# Reading a nanobody interface with UreD, mutation by mutation

Our starting design was a nanobody modelled against a loop and the adjoining strand of urease accessory protein UreD from Micrococcales.

The target sequence, possibly a single domain: MVSLPAILTPHAVTVRRLTGEGAHGPVHAGPVTLRRVRVEATTRLVRDRTGAETTSTARLFTRPEHGPVPPGSLVLLDEGTALERWATVISAAHQYTPPAPEHYDHALT

The starting nanobody: QLQLVESGGGLVQAGGSMRLSCAASRNIEESFMGWHRQAPGKQRELVAKIIDERIYYADSVKGRFTISRDNTKNTVYLQMNSLKVEDTAVYYCAAQDFRTAREYWGQGTQVTVSS

Computed backbone of the complex, before any changes:
């Protein structure tokens, strides 16, 4: 199994996965810390799940063992600093092109 | 939806004090709360931010300004002491809801510091 190298995945994030839609809007699971992930501060235009263009300001790379972090999930960025904020997953892509490491690439608000 | 209404701004002489209030339309315990300001011709900048019990200040106001909140009144305060002409700006209350990550902003209140 080829995995993302540890030196490239030095970060941790807290996520609250989207689990459904309730009477008062989206429903999210409780917080879970994902370790050995990568966060990049990168501004780009992406398309959300409705096809609308949306600005992404960060990317999250996770390993298959982290499990899915579907669009609409929340990601806590920059925890412990003045920049601490929740971001929303705009899109997620499964990247599996051997021999490159299998991973998931998430565009974040 | 969350509405934020600032109050307490006005004219004050340099060296004076002023307290800003931000009334929220509902409970703010599950929100990041903060104050930003925008001086004429400048970009909006963070002044102070409160996350649970952790507090952050911009270097330019550290030691002079104090952010606090009263969850029973759904209100956030900015106590501004030793005011300088450079503190002249429109001050905005901001919140980010933990549940949705949605950002909310007040309409702003003008603070003018005269020499």
């Amino acid at each position: 199994m080829v995995s993302l190298p540890a030196i490239l995945t030095p970060h941790a994030v807290t996520v609250r996965r989207l689990t459904g839609e309730g009477a008062h809007g989206p429903v999210h699971a409780g917080p879970v810390t994902l370790r050995r992930v990568r966060v990049e501060a990168t501004t780009r235009l992406v398309r959300d799940r409705t096809g609308a263009e949306t600005t992404s300001t960060a990317r999250l790379f996770t390993r298959p063992e982290h499990g899915p972090v579907p669009p609409g999930s929340l990601v806590l960025l920059d925890e412990g600093t003045a920049l601490e904020r929740w971001a929303t997953v705009i899109s997620a892509a499964h990247q599996y092109t051997p021999p490159a490491p299998e991973h998931y690439d998430h565009a974040l608000t | 939806q969350l509405q934020l209404v600032e109050s307490g701004g006005g004219l004050v002489q340099a060296g004076g004090s002023m307290r800003l209030s931000c009334a929220a339309s509902r409970n703010i315990e599950e929100s990041f709360m903060g104050w930003h300001r925008q001086a004429p011709g400048k970009q909006r900048e963070l002044v102070a931010k409160i996350i649970d019990e952790r507090i952050y200040y911009a270097d330019s106001v550290k030691g002079r300004f104090t952010i606090s909140r009263d969850n029973t009144k759904n209100t956030v305060y900015l106590q501004m002491n030793s005011l300088k002409v450079e503190d002249t700006a429109v001050y905005y209350c901001a919140a980010q809801d933990f549940r949705t990550a949605r950002e909310y902003w007040g309409q702003g209140t003008q603070v003018t510091v005269s020499s």

Every structure and every effect on binding here came from computational prediction, not from measurement. Residues are numbered sequentially along each chain, without an antibody numbering scheme.

The binder's CDR2 lay along the target loop. Its Tyr56 covered Gly80, Thr81 and Ala82, while its Lys49 hydrogen-bonded to the backbone of Ala82 and Glu84. Target Glu84 also met binder Ile51 and formed a salt bridge with binder Arg54. From CDR1, Phe32 rested against target Leu76, Glu84, Arg85 and Trp86, and from CDR3, Gln96, Phe98 and Ala101 gathered around that same tryptophan.

## R54G

We begin with R54G, which was predicted to diminish binding sharply. Glycine left no side chain to pair with target Glu84, and the mutant could not be placed reliably. Losing the charge is a likely cause, though a looser backbone may have contributed.

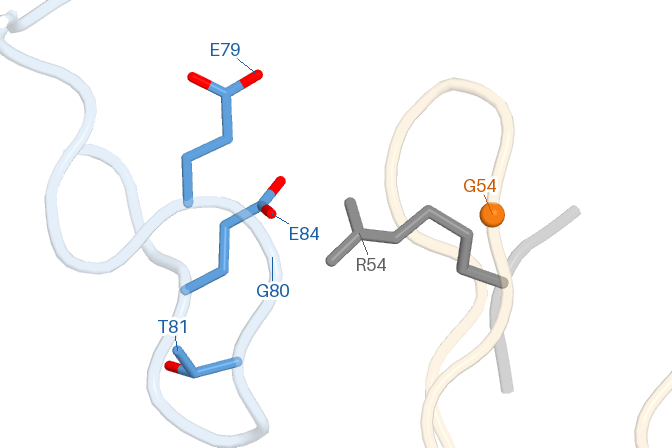
R54G, with the old side chain gray, the new residue orange, and target Glu79, Gly80, Thr81 and Glu84 blue. In every panel, a dashed line is a polar contact in that particular model; the discussion ignores those that don't recur across predictions.

## Y56Q

Also made from the starting design, Y56Q was computed to be strongly unfavorable. The tyrosine had lain across the target loop and hydrogen-bonded to the Gly80 backbone; with glutamine, no dependable complex emerged. Glutamine can form hydrogen bonds too, so the broad ring was probably the greater loss.

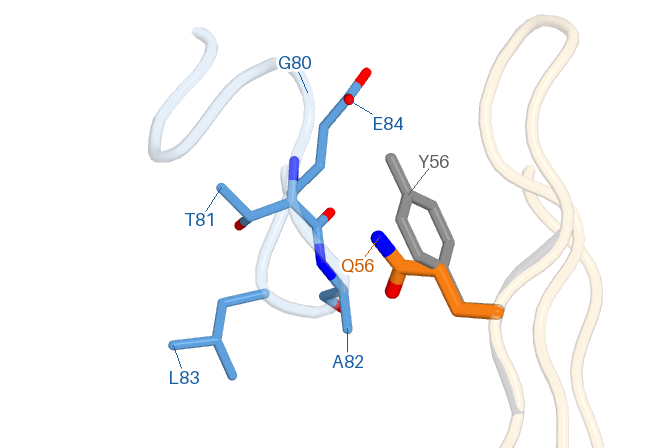
Y56Q, overlaid on the earlier pose, beside target Gly80 through Glu84.

## E53K, R54G and F98Y

Together, E53K, R54G and F98Y greatly diminished predicted binding. Binder Glu53 had made no steady contact, Phe98 had touched target Trp86, and the mutant's placement was uncertain. Since R54G had been so costly alone, we learn little about its companions.

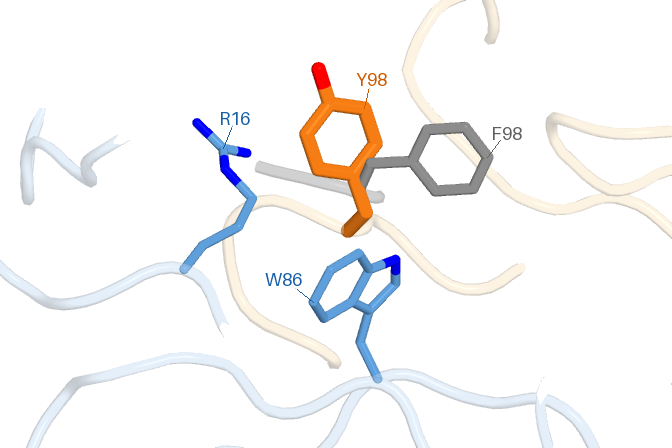
The F98Y mutation with target Arg16 and Trp86.

## F98Y and R99N

The pair F98Y and R99N was predicted to boost binding, and this mutant became the best design so far. Binder Arg99 had only grazed target Arg16, His28 and Leu74, whereas Asn99 hydrogen-bonded to Arg16. Binder Tyr98 merely brushed the target, including the Trp86 on which phenylalanine had rested. Removing a positive charge near an arginine plausibly helped, but neither mutation was tested alone.

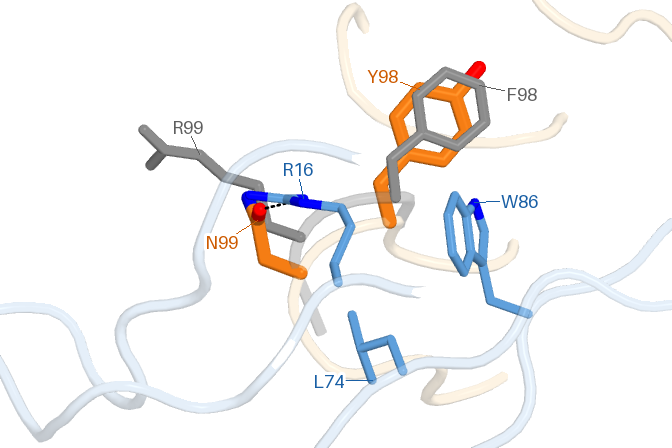
R99N and F98Y with target Arg16, Leu74 and Trp86.

## K49M and Y56N

Adding K49M and Y56N to that design was computed to be highly unfavorable. Methionine cannot reproduce the lysine's hydrogen bonds to the target backbone, and asparagine offers no ring to cover the loop. Either loss could explain why the nanobody found no convincing position.

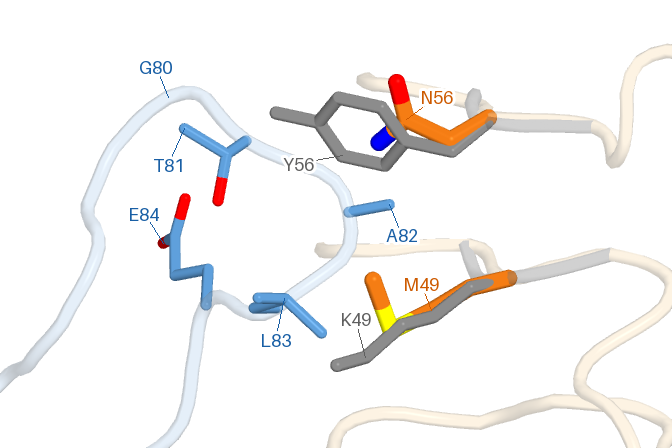
Y56N and K49M, superimposed on the earlier pose, with target Gly80 through Glu84.

## F32V

Predicted binding fell steeply with F32V. The phenylalanine had spanned target Leu76, Glu84, Arg85 and Trp86, and the valine mutant gave no trustworthy arrangement. Valine may simply have been too short to reach this patch.

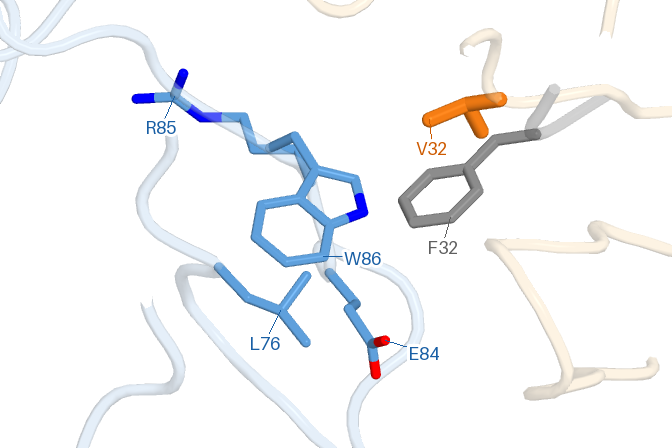
F32V facing target Leu76, Glu84, Arg85 and Trp86.

## F32Y

At the same position, F32Y was computed to be favorable and was carried forward. Tyrosine still rested on target Glu84 and Trp86 and now hydrogen-bonded to both, although binder Tyr56 lost its packing against target Gly80. The hydroxyl seems to have suited a patch that mixes polar groups with nonpolar surface.

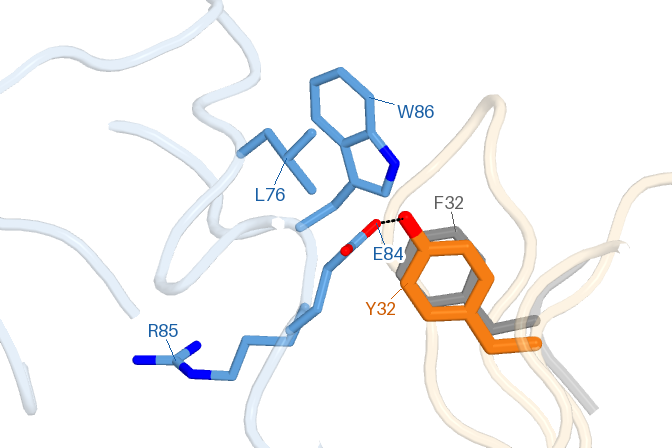
F32Y among target Leu76, Glu84, Arg85 and Trp86.

## K49Y, I51H and Y56S

The combination of K49Y, I51H and Y56S was predicted to diminish binding severely. It replaced the lysine that bonded to the target backbone, the isoleucine against target Glu84 and the ring over target Thr81 and Ala82. With three mutations and no reliable structure, we cannot divide the blame.

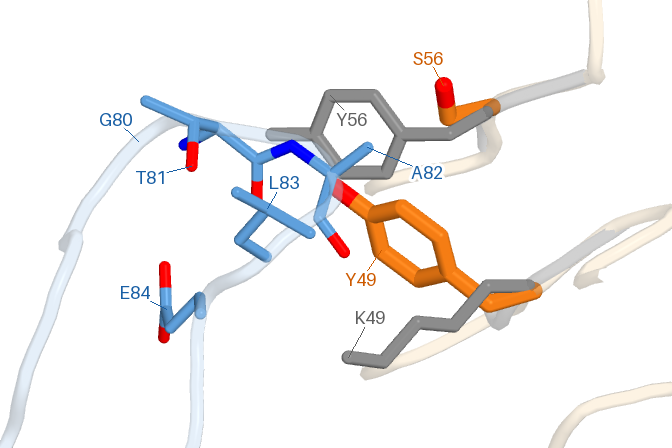
K49Y and Y56S, laid onto the earlier pose, near target Gly80 through Glu84.

## I51M

On its own, I51M was computed to be very unfavorable. Methionine lay against target Glu84 just as isoleucine had, so the contacts do not explain the result.

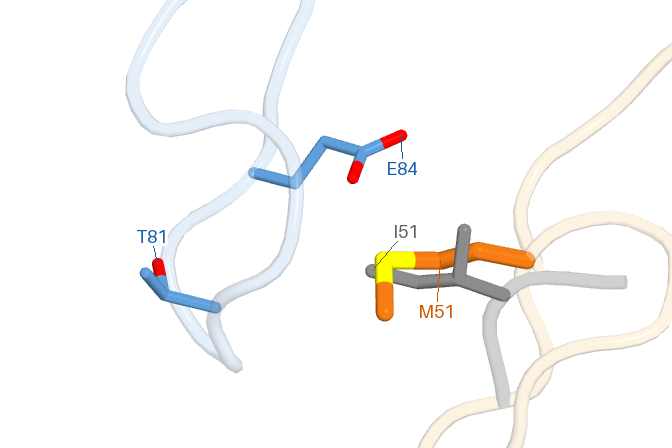
I51M beside target Thr81 and Glu84.

## I51R, T100Y and A101V

For I51R, T100Y and A101V, the prediction was greatly diminished binding. Binder Ile51 had contacted target Glu84, Thr100 had skimmed target Leu74 and Thr88, and Ala101 had sat against target Trp86. All three replacements were larger, so crowding is possible, but the modelled complex was too uncertain to show it.

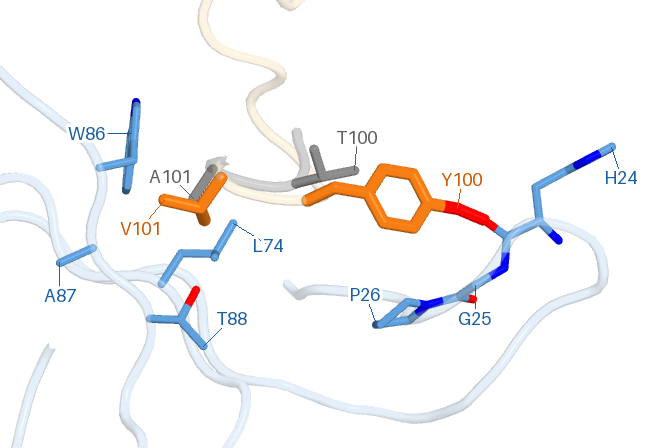
A101V and T100Y with target residues including Pro26, Leu74, Trp86 and Thr88.

## S31D

S31D was predicted to boost binding and joined the best design so far. Neither serine nor aspartate held a steady contact with the target, so the effect was presumably indirect. Elsewhere, binder Tyr98 settled against target Arg16 and hydrogen-bonded to it through its own backbone, while Asn99 lost its bond to that arginine. Binder Tyr56 also regained its packing against target Gly80.

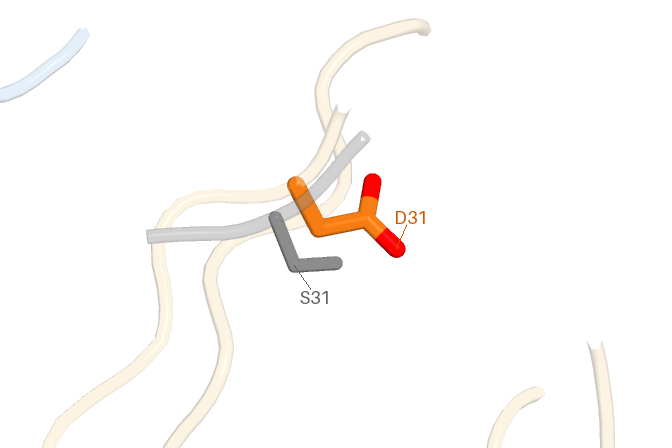
S31D, with no target residue near enough to be drawn.

## Y32I, R54K and Y56F

Taken together, Y32I, R54K and Y56F were computed to be favorable, and all three were kept. Binder Ile32 touched target Arg85, giving up the tyrosine's contacts with Glu84 and Trp86. Lys54 preserved the salt bridge to target Glu84, and Phe56 covered the loop without the former hydrogen bond. Binder Tyr98 gained a further hydrogen bond to target Arg16.

No single mutation can take the credit, but the result suggests that the charge at 54 and the ring at 56 mattered more than the exact residues.

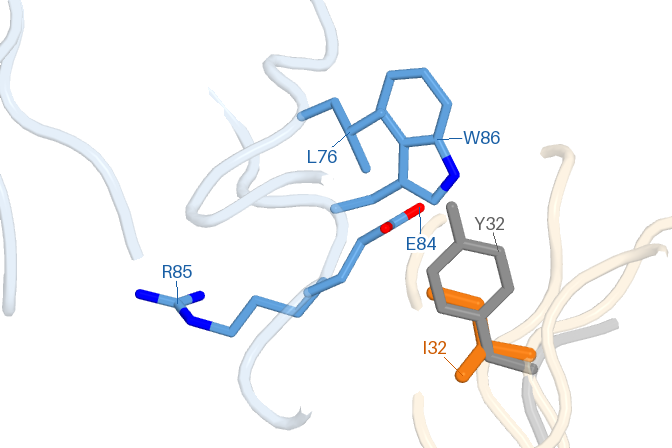
The Y32I mutation with target Leu76, Glu84, Arg85 and Trp86.

## I51L and Y98W

Introducing I51L with Y98W was predicted to diminish binding drastically. Binder Ile51 had met target Glu84, and Tyr98 had engaged target Arg16 and Trp86; the mutant had no well-defined placement. Tryptophan is bulkier and lacks the hydroxyl, while leucine branches differently from isoleucine, and either could have spoiled the fit.

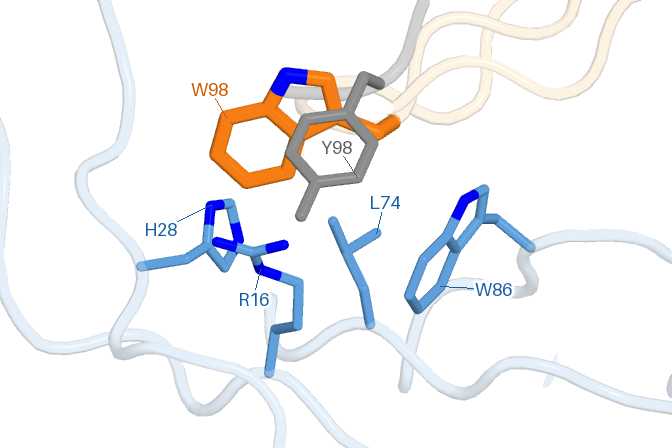
Y98W with target Arg16, His28, Leu74 and Trp86.

## I51R

By itself, I51R left predicted binding essentially unchanged and was not retained. The arginine reached target Leu76 and formed salt bridges with Glu79 and Glu84. Among other shifts, binder Lys54 switched from Glu84 to Glu79, and Phe56 lost contact with target Gly80. The gains and losses may have roughly cancelled.

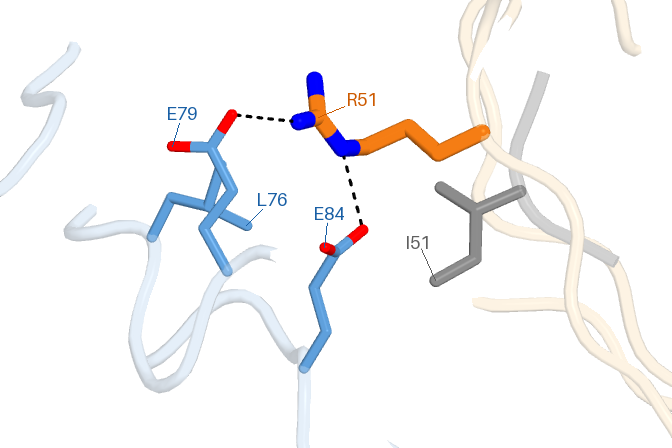
I51R with target Leu76, Glu79 and Glu84.

## I32M, I51H and N99D

The mutant carrying I32M, I51H and N99D was computed to be strongly unfavorable. Yet binder Met32 added contact with target Glu84, His51 hydrogen-bonded to that glutamate, and Asp99 formed a salt bridge with target Arg16, which Asn99 had only brushed. These attractive-looking contacts leave the outcome unexplained.

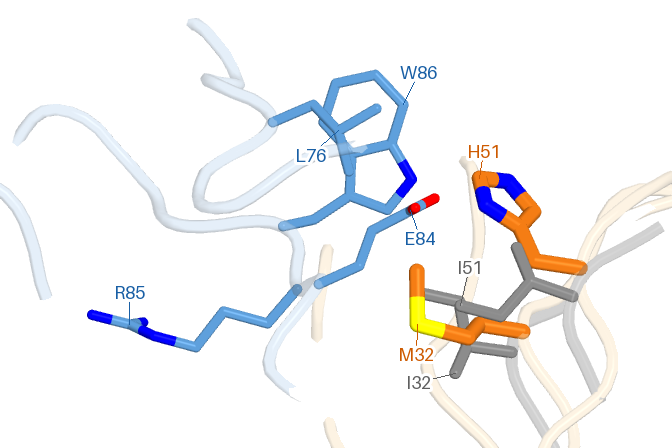
I32M and I51H near target Leu76, Glu84, Arg85 and Trp86.

## F56L

F56L was predicted to diminish binding by a wide margin. The ring had covered target Gly80, Thr81 and Ala82, and with leucine the nanobody could not be positioned with confidence. Hydrophobicity alone was apparently insufficient, and a flat aromatic face probably fitted this loop better.

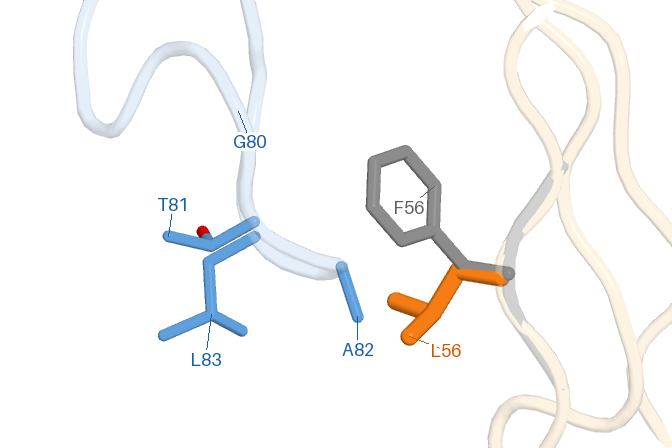
F56L, overlaid on the earlier pose, with target Gly80 through Leu83.

## What this target wants from a binder

The best design overall came from the Y32I, R54K and Y56F mutant. Relative to the start, it carried S31D, F32I, R54K, Y56F, F98Y and R99N, which together were predicted to boost binding greatly, with a confidently modelled interface.

Its sequence: QLQLVESGGGLVQAGGSMRLSCAASRNIEEDIMGWHRQAPGKQRELVAKIIDEKIFYADSVKGRFTISRDNTKNTVYLQMNSLKVEDTAVYYCAAQDYNTAREYWGQGTQVTVSS

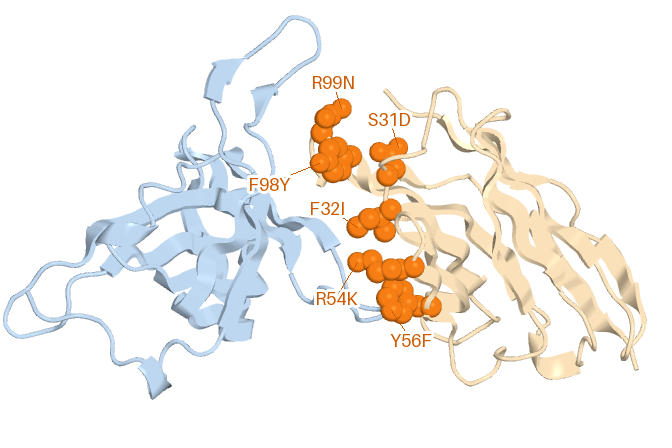
The whole final complex, with the target pale blue, the binder pale orange and side chains that differ from the start as orange spheres.

Along the target loop, the predictions favored an aromatic ring at binder position 56 and a positive charge at 54, within reach of target Glu84. They also favored keeping Lys49 against the target backbone, although it was never mutated alone. At 51, isoleucine served well and arginine about equally.

Toward the target's strands, they favored Tyr98 paired with Asn99 near target Arg16, with binder Gln96 and Ala101 against target Trp86 and Thr100 against target Pro26. Binder position 32 accepted an aromatic residue or, alongside other mutations, isoleucine. Aspartate was preferred to serine at 31, despite having no steady contact.

The predictions argued against glycine at 54, valine at 32, methionine at 51 and non-aromatic residues at 56. They also cautioned against assuming that an extra salt bridge or hydrogen bond makes a better design.